User: The target is a C-type lysozyme inhibitor domain-containing protein from Alphaproteobacteria.

Target sequence: MSGFAAVALMLGLGLPAAANAEGARIVFDCTGADGTITRFVVAPVETDATGKGPIRVIFSGKTYDGVAASNRGPFQFGTEAEHFALLIEGEADGGGLKAQLHHATATASTLTPFTCETDI

Starting nanobody, numbered sequentially: EVQLVESGGGLVRAGGSLRLSCAASLRSPSLSIVAMGWFRQDPGKEREFVAAIFRRSGRTSYPDSVKGRFTISKDNARNAVYLQMNNLKPEDTAVYYCAVYVWDIVTDEIYRYWGQGTQVTVSS

Backbone model:
Amino acid sequence: MSGFAAVALMLGLGLPAAANAEGARIVFDCTGADGTITRFVVAPVETDATGKGPIRVIFSGKTYDGVAASNRGPFQFGTEAEHFALLIEGEADGGGLKAQLHHATATASTLTPFTCETDI
Amino acid sequence: EVQLVESGGGLVRAGGSLRLSCAASLRSPSLSIVAMGWFRQDPGKEREFVAAIFRRSGRTSYPDSVKGRFTISKDNARNAVYLQMNNLKPEDTAVYYCAVYVWDIVTDEIYRYWGQGTQVTVSS
């Protein structure tokens, strides 16, 4: 049964998942008005060619589940109790990206402006 | 893990200029500099942002209070940042702190480190 030897080798060929496992991370380094620099790492989970779909966001030392509307956002993430949306608004004067972080809880909602850089 | 060495402070008359310098030493290969900057502080108050520069792009940021008078620049080879302060005013009197933002690949977080500060005094 020569096919069994080929089948055993095919287990090693498994998943083109190695190519799929790298969905490109998008890193935003954002400056607030107070000079604080905050990193948002947007990691695709299962996004389409435009970047729409499930994501994971690393922010403030925590990892959140979320969803992207495109590879330029909006990126929505958080929990039932604490919601974030990172909104990319366009290019800033002198370079970088104008952005806002919407942060919402049961009792409060804020918009924090940022100017961001991305490594892509 | 990170050392910052600041210099260039002193006493200057209003309308004068000073140039501050700061060099960063990183002691771990897991760290990389994202940005460097300057803050200032009066006694009993919170540190106030003065200037920042991104290492890779060179993009700068300033609050309105110093825009047009202060210029931040970098020397990536030395991990250094400079603050040129022109047309100094008595209200610019403060302790100036260098700051460096480093990314740690192991923790995947950005950390901010401070220098010891250098006094700038602007007399009228």
């Amino acid at each position: 049964m020569s096919g069994f030897a080929a089948v055993a080798l095919m287990l090693g060929l498994g998943l083109p998942a190695a190519a799929n496992a790298e969905g490109a991370r998008i890193v935003f380094d954002c400056t607030g008005a107070d000079g604080t620099i905050t990193r948002f790492v947007v990691a695709p989970v299962e996004t389409d060619a435009t970047g729409k779909g499930p994501i994971r966001v690393i922010f403030s030392g925590k990892t959140y589940d979320g969803v992207a509307a495109s590879n330029r956002g909006p990126f929505q993430f958080g929990t039932e109790a604490e919601h974030f949306a990172l909104l990319i608004e366009g290019e800033a004067d002198g370079g970088g990206l104008k952005a806002q972080l919407h942060h919402a809880t049961a009792t409060a909602s804020t918009l924090t402006p940022f100017t961001c850089e991305t490594d892509i | 893990e990170v050392q910052l060495v600041e210099s260039g402070g002193g006493l200057v008359r209003a309308g004068g200029s000073l140039r501050l310098s700061c060099a960063a030493s990183l002691r771990s290969p897991s760290l990389s500099i994202v940005a460097m900057g300057w803050f200032r502080q009066d006694p009993g108050k919170e540190r106030e942002f003065v200037a920042a520069i991104f290492r890779r792009s060179g993009r700068t940021s300033y609050p309105d209070s110093v825009k047009g008078r202060f210029t931040i620049s970098k020397d990536n080879a030395r991990n250094a940042v400079y603050l040129q302060m022109n047309n100094l005013k008595p209200e610019d009197t403060a302790v100036y702190y260098c700051a460096v933002y480093v990314w740690d690949i192991v923790t995947d977080e950005i950390y901010r480190y401070w220098g010891q500060g250098t006094q700038v005094t602007v007399s009228s």

All structures and binding outcomes here are computed predictions, not measurements.

The binder's Ile110, in CDR3, rests against target Arg39. Should we expect p.Ile110Pro to improve binding?

Model: No, expect a decline from the reference, our best design so far. The model finds no reliable binding pose; proline may constrain the loop unfavorably.

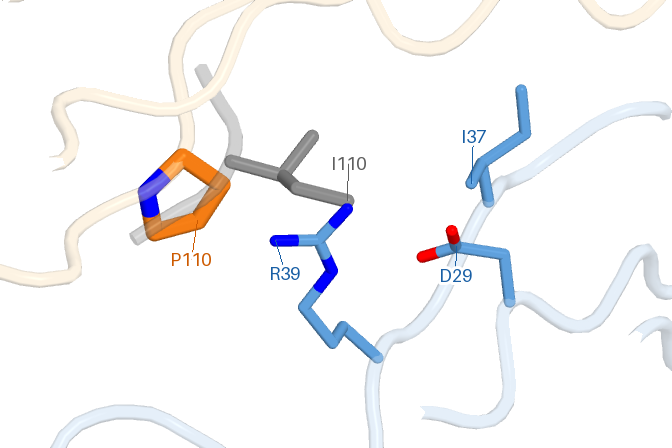
Here p.Ile110Pro appears near target Asp29, Ile37 and Arg39, with the old side chain gray, the new orange and target residues blue. Only one of the repeated predictions is pictured each time, with dashes for its possible hydrogen bonds; a bond that most other predictions lack is treated as absent in the text.

User: Binder Phe54, in CDR2, touches target Asp29, Ile37 and Glu117. True or false: p.Phe54Arg would favor binding.

Model: False; predicted binding drops sharply, and the pose becomes uncertain. Despite the nearby acids, this spot probably prefers nonpolar packing to a flexible charge.

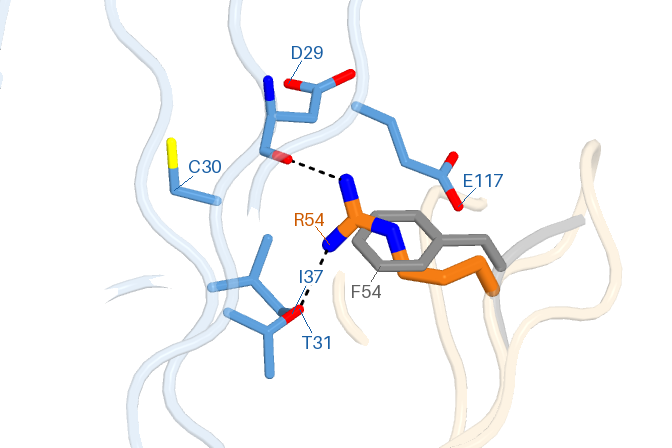
The replacement p.Phe54Arg is shown with target Asp29, Ile37 and Glu117.

User: Binder Tyr101, in CDR3, hydrogen-bonds to the target's Gly35 backbone and lies against Ile37. Sort p.Tyr101Asp: stronger, weaker or no change?

Model: A much weaker predicted binder, with no dependable pose. Aspartate probably cannot reach that backbone or cover Ile37.

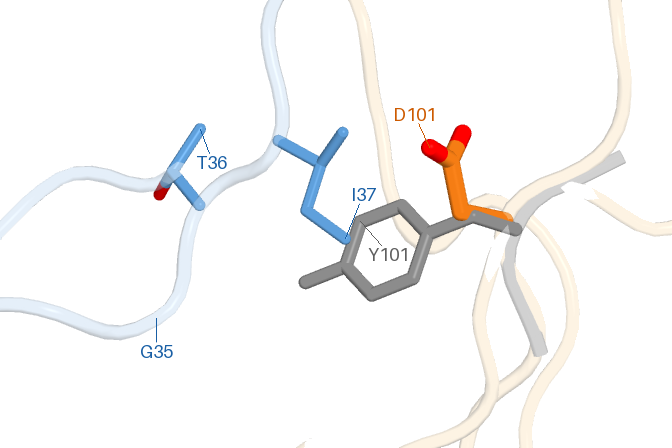
Overlaid on the reference pose, p.Tyr101Asp appears beside target Gly35 and Ile37.

User: Binder Ser57, in CDR2, hydrogen-bonds to target Glu117. Tighter or looser after p.Ser57Asn?

Model: Looser, by prediction, and the placement is unresolved. Asparagine can also donate hydrogen bonds, but may fit less well than the small hydroxyl.

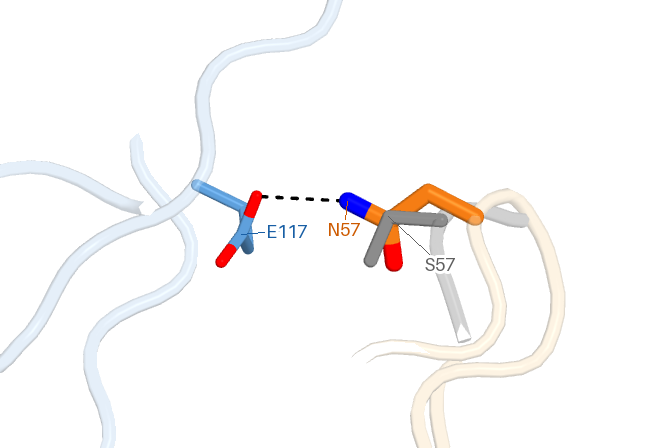
This view shows p.Ser57Asn with target Glu117.

User: Would p.Tyr101Glu, at the binder's contact with target Gly35 and Ile37, help engagement?

Model: No, it should greatly hinder it, and no convincing complex emerges. Extra length over aspartate apparently cannot replace the ring and hydroxyl.

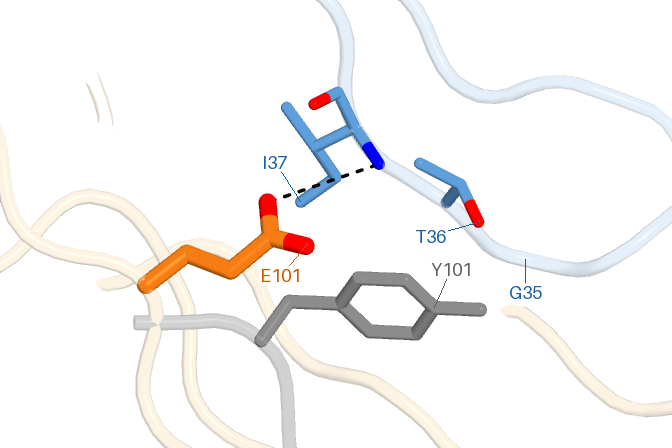
Target Gly35 and Ile37 are drawn beside p.Tyr101Glu.

User: Binder Ser57 meets target Glu117, Tyr101 meets Gly35 and Ile37, and Glu109 touches Gly61. Should p.Ser57Ala, p.Tyr101Asn and p.Glu109Tyr together improve binding?

Model: No, expect a steep decline, without a trustworthy pose. Losing two hydrogen-bonding hydroxyls could explain it, though the replacements cannot be judged separately.

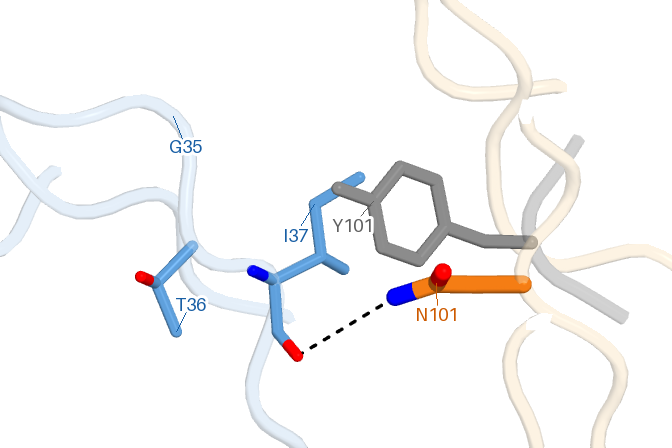
The replacement p.Tyr101Asn is shown with target Gly35 and Ile37.

User: Another mutant combines p.Ser57Asp and p.Tyr101Ser, at those same contacts, with p.Ser61Thr, where the binder makes no consistent contact. True or false: this would favor binding.

Model: False; the prediction is far poorer and the docking uncertain. Aspartate may repel target Glu117, and serine at 101 lacks tyrosine's reach, but neither effect is isolated.

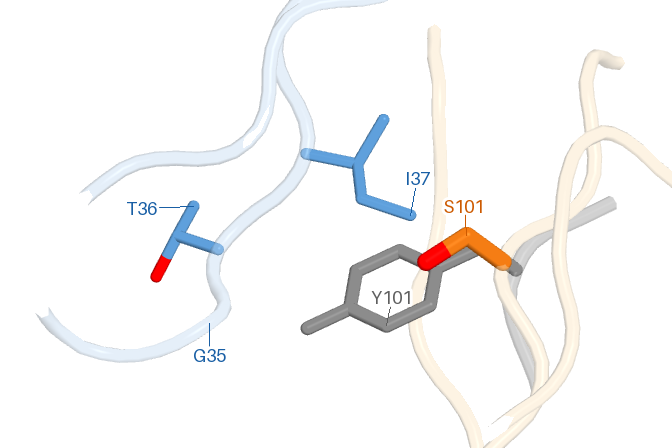
Here p.Tyr101Ser appears with target Gly35 and Ile37.

User: Binder Phe54 contacts target Asp29, Ile37 and Glu117, Arg56 grazes Asp119, and Ile110 meets Arg39. Which bin for p.Phe54His, p.Arg56His and p.Ile110Gln together: stronger, weaker or unchanged?

Model: Weaker, as modelled, with no settled pose. Making two nonpolar contacts polar is a plausible cause.

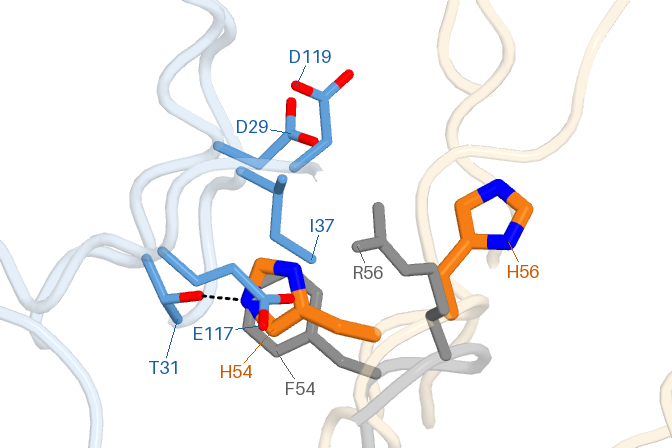
Both p.Phe54His and p.Arg56His are shown with target Asp29, Ile37, Glu117 and Asp119.

User: Binder Val34, in CDR1, touches target Asp29. Tighter or looser with p.Val34Ile, plus p.Phe54Leu and p.Ile110Val at the contacts just described?

Model: Much tighter in the prediction, so this mutant becomes the reference. Ile34 now meets target Ile37, Leu54 meets Glu117, and Val110 meets Thr38. Binder Ala35 gains contact with Ile37 and Trp103 with Val41, while Arg56 approaches the like-charged Arg39. Binder Asp108 loses its salt bridge to Arg25, and Arg59 its packing against Glu117. Reshaped nonpolar side chains seem to seat the binder better, though no single replacement can take credit.

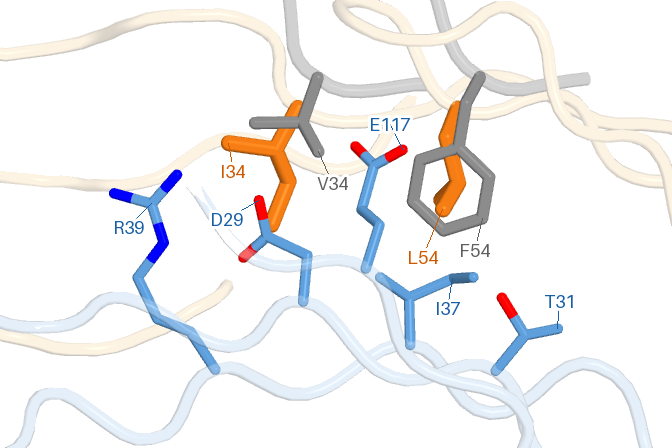
Both p.Phe54Leu and p.Val34Ile appear with target Asp29, Ile37 and Glu117.

User: Binder Ala35 sits against target Ile37, Arg59 touches Gly95 and Gly96 and hydrogen-bonds to the Gly95 backbone, and Arg112 brushes Gly35. Would p.Ala35Trp, p.Arg59Tyr and p.Arg112Leu together help engagement?

Model: No, they should hinder it severely, and the model cannot place the binder reliably. Tryptophan may crowd Ile37, though the other replacements could contribute.

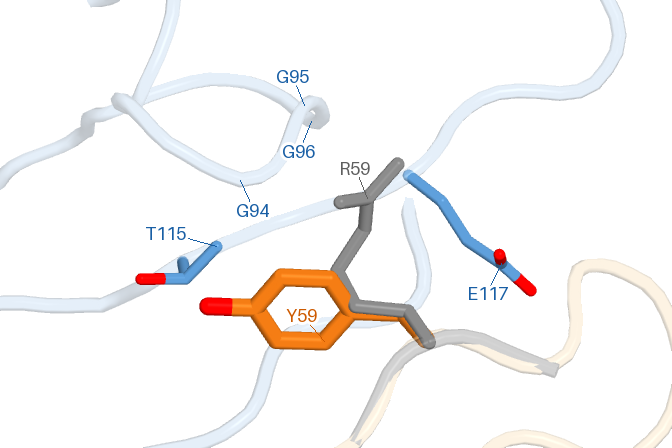
Overlaid on the reference pose, p.Arg59Tyr appears near target Gly95, Gly96 and Glu117.

User: Binder Asp108, in CDR3, leans on target Ile58 and shares a backbone-to-backbone hydrogen bond with Gly61. Should p.Asp108Asn improve binding?

Model: Yes, improvement is expected, and the reference takes on Asn108. The contacts stay the same, so they do not explain the gain. Perhaps a neutral amide is easier to bury beside Ile58.

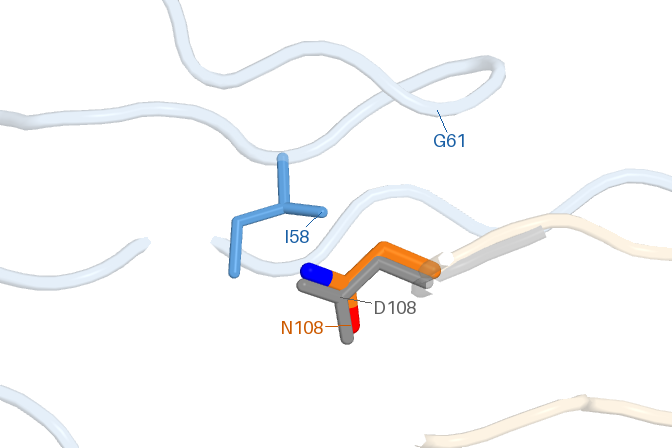
This view shows p.Asp108Asn with target Ile58 and Gly61.

User: Binder Arg56 skims target Glu117, Thr118 and Asp119. True or false: p.Arg56Asn would favor binding.

Model: False; predicted binding is essentially unaffected, and the reference keeps Arg56. Asn56 makes no lasting contact, while binder Arg59 gains hydrogen bonds to the target's Gly94 and Gly95 backbone. The arginine at 56 seems to contribute little here.

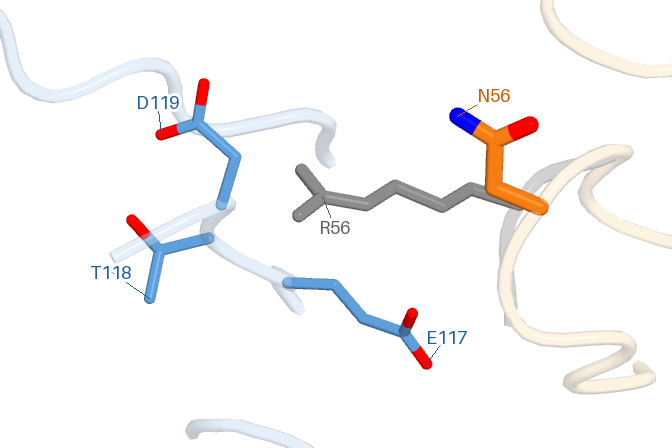
Target Glu117, Thr118 and Asp119 are drawn beside p.Arg56Asn.

User: Binder Trp103, in CDR3, lies against target Arg39 and Val41. Is p.Trp103Ile stronger, weaker or no different?

Model: Far weaker by prediction, with no credible pose. Being nonpolar is apparently insufficient; the broad ring probably spans both residues as isoleucine cannot.

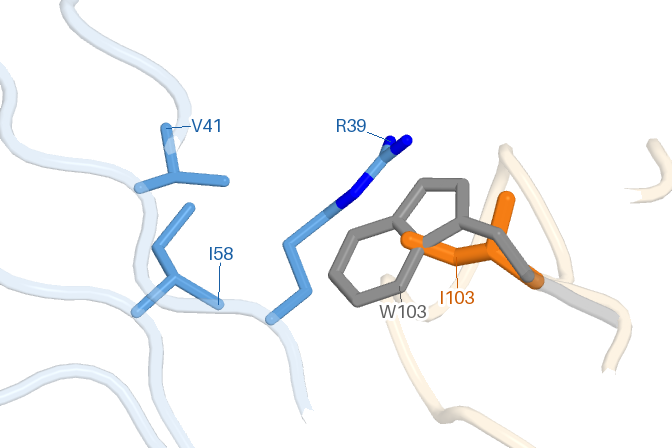
Here p.Trp103Ile appears with target Arg39, Val41 and Ile58.

User: Binder Arg59, in CDR2, now only grazes target Asp29, Thr31, Gly94 to Gly96 and Thr115 to Glu117. Tighter or looser after p.Arg59Ile?

Model: Tighter, the model predicts, and Ile59 joins the reference. It nestles against target Gly95, Gly96, Thr115 and Glu117. Binder Ile34 gains contact with Asp29, Phe49 with Ala33 and Leu54 with Thr31, while Phe39 leaves Gly35. A compact branched side chain probably fits this glycine-lined patch more snugly than mobile arginine.

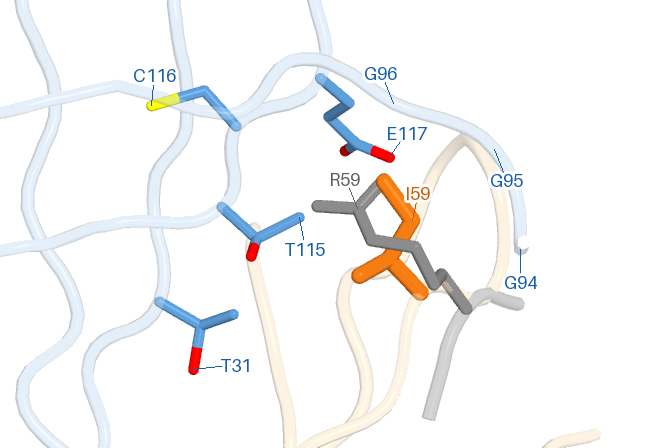
The replacement p.Arg59Ile is shown with target Gly95, Gly96, Thr115 and Glu117.

User: Binder Tyr101 still bonds to the target's Gly35 backbone and touches Ile37. Would p.Tyr101Asp help this reference engage?

Model: No, it should again hinder engagement greatly, leaving the pose uncertain. Gains elsewhere apparently cannot offset losing the tyrosine.

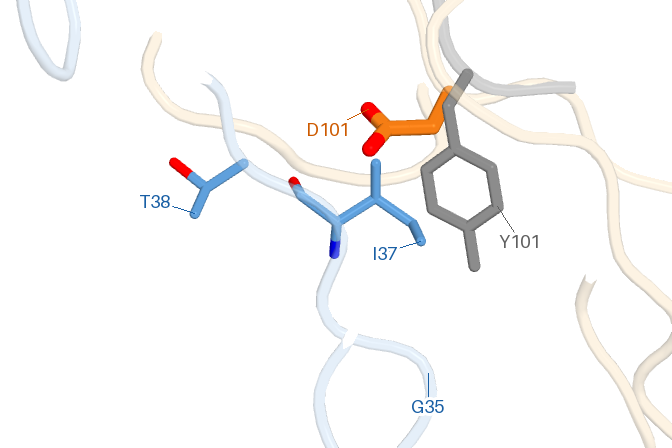
Overlaid on the reference pose, p.Tyr101Asp appears with target Gly35, Ile37 and Thr38.

User: Binder Ile34 touches target Asp29 and Ile37. Arg56 lies near Arg39, touches Asp119 and makes a backbone hydrogen bond with Glu117. Asn108 meets Ile58 and Gly61. Should p.Ile34His, p.Arg56Ala and p.Asn108Leu together improve binding?

Model: No, expect a large decline and no well-defined complex. Histidine may disrupt nonpolar packing at Ile37, but the cause is not isolated.

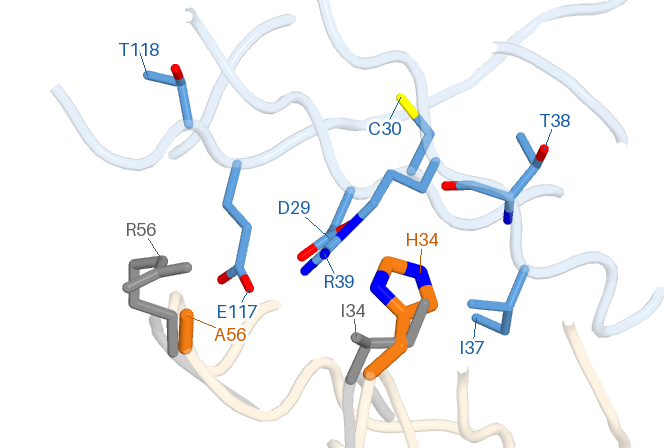
Overlaid on the reference pose, p.Ile34His and p.Arg56Ala appear with target Asp29, Ile37, Arg39 and Glu117.

User: Which design is best overall?

Model: The one carrying p.Val34Ile, p.Phe54Leu, p.Arg59Ile, p.Asp108Asn and p.Ile110Val. It is predicted to bind far better than the start, with a confidently modelled interface.

Final sequence: EVQLVESGGGLVRAGGSLRLSCAASLRSPSLSIIAMGWFRQDPGKEREFVAAILRRSGITSYPDSVKGRFTISKDNARNAVYLQMNNLKPEDTAVYYCAVYVWDIVTNEVYRYWGQGTQVTVSS

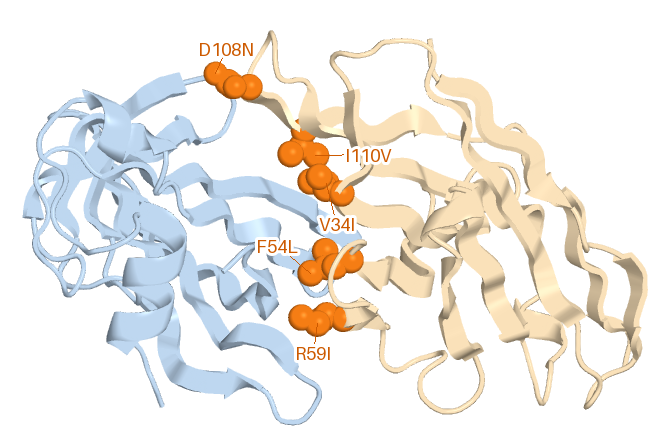
The whole final complex shows the target pale blue, the binder pale orange and the changed side chains as orange spheres.

User: What does this target want from a binder?

Model: The predictions favor two aromatic anchors: Tyr101, bonding to the target's Gly35 backbone and covering Ile37, and Trp103, across Arg39 and Val41. Around them they favor aliphatic side chains: Ile59 on the Gly95–Gly96 patch and, supported only as a group, Ile34 at Ile37, Leu54 at Thr31 and Glu117, and Val110 at Thr38. They also favor small, hydrogen-bonding Ser57 at target Glu117 and neutral Asn108 beside Ile58, while binder position 56 tolerates asparagine.

They argue against acids at binder position 101, isoleucine at 103, arginine at 54, asparagine at 57 and proline at 110. Added bulk at 35 is suspect too, though only on evidence from a combined mutant.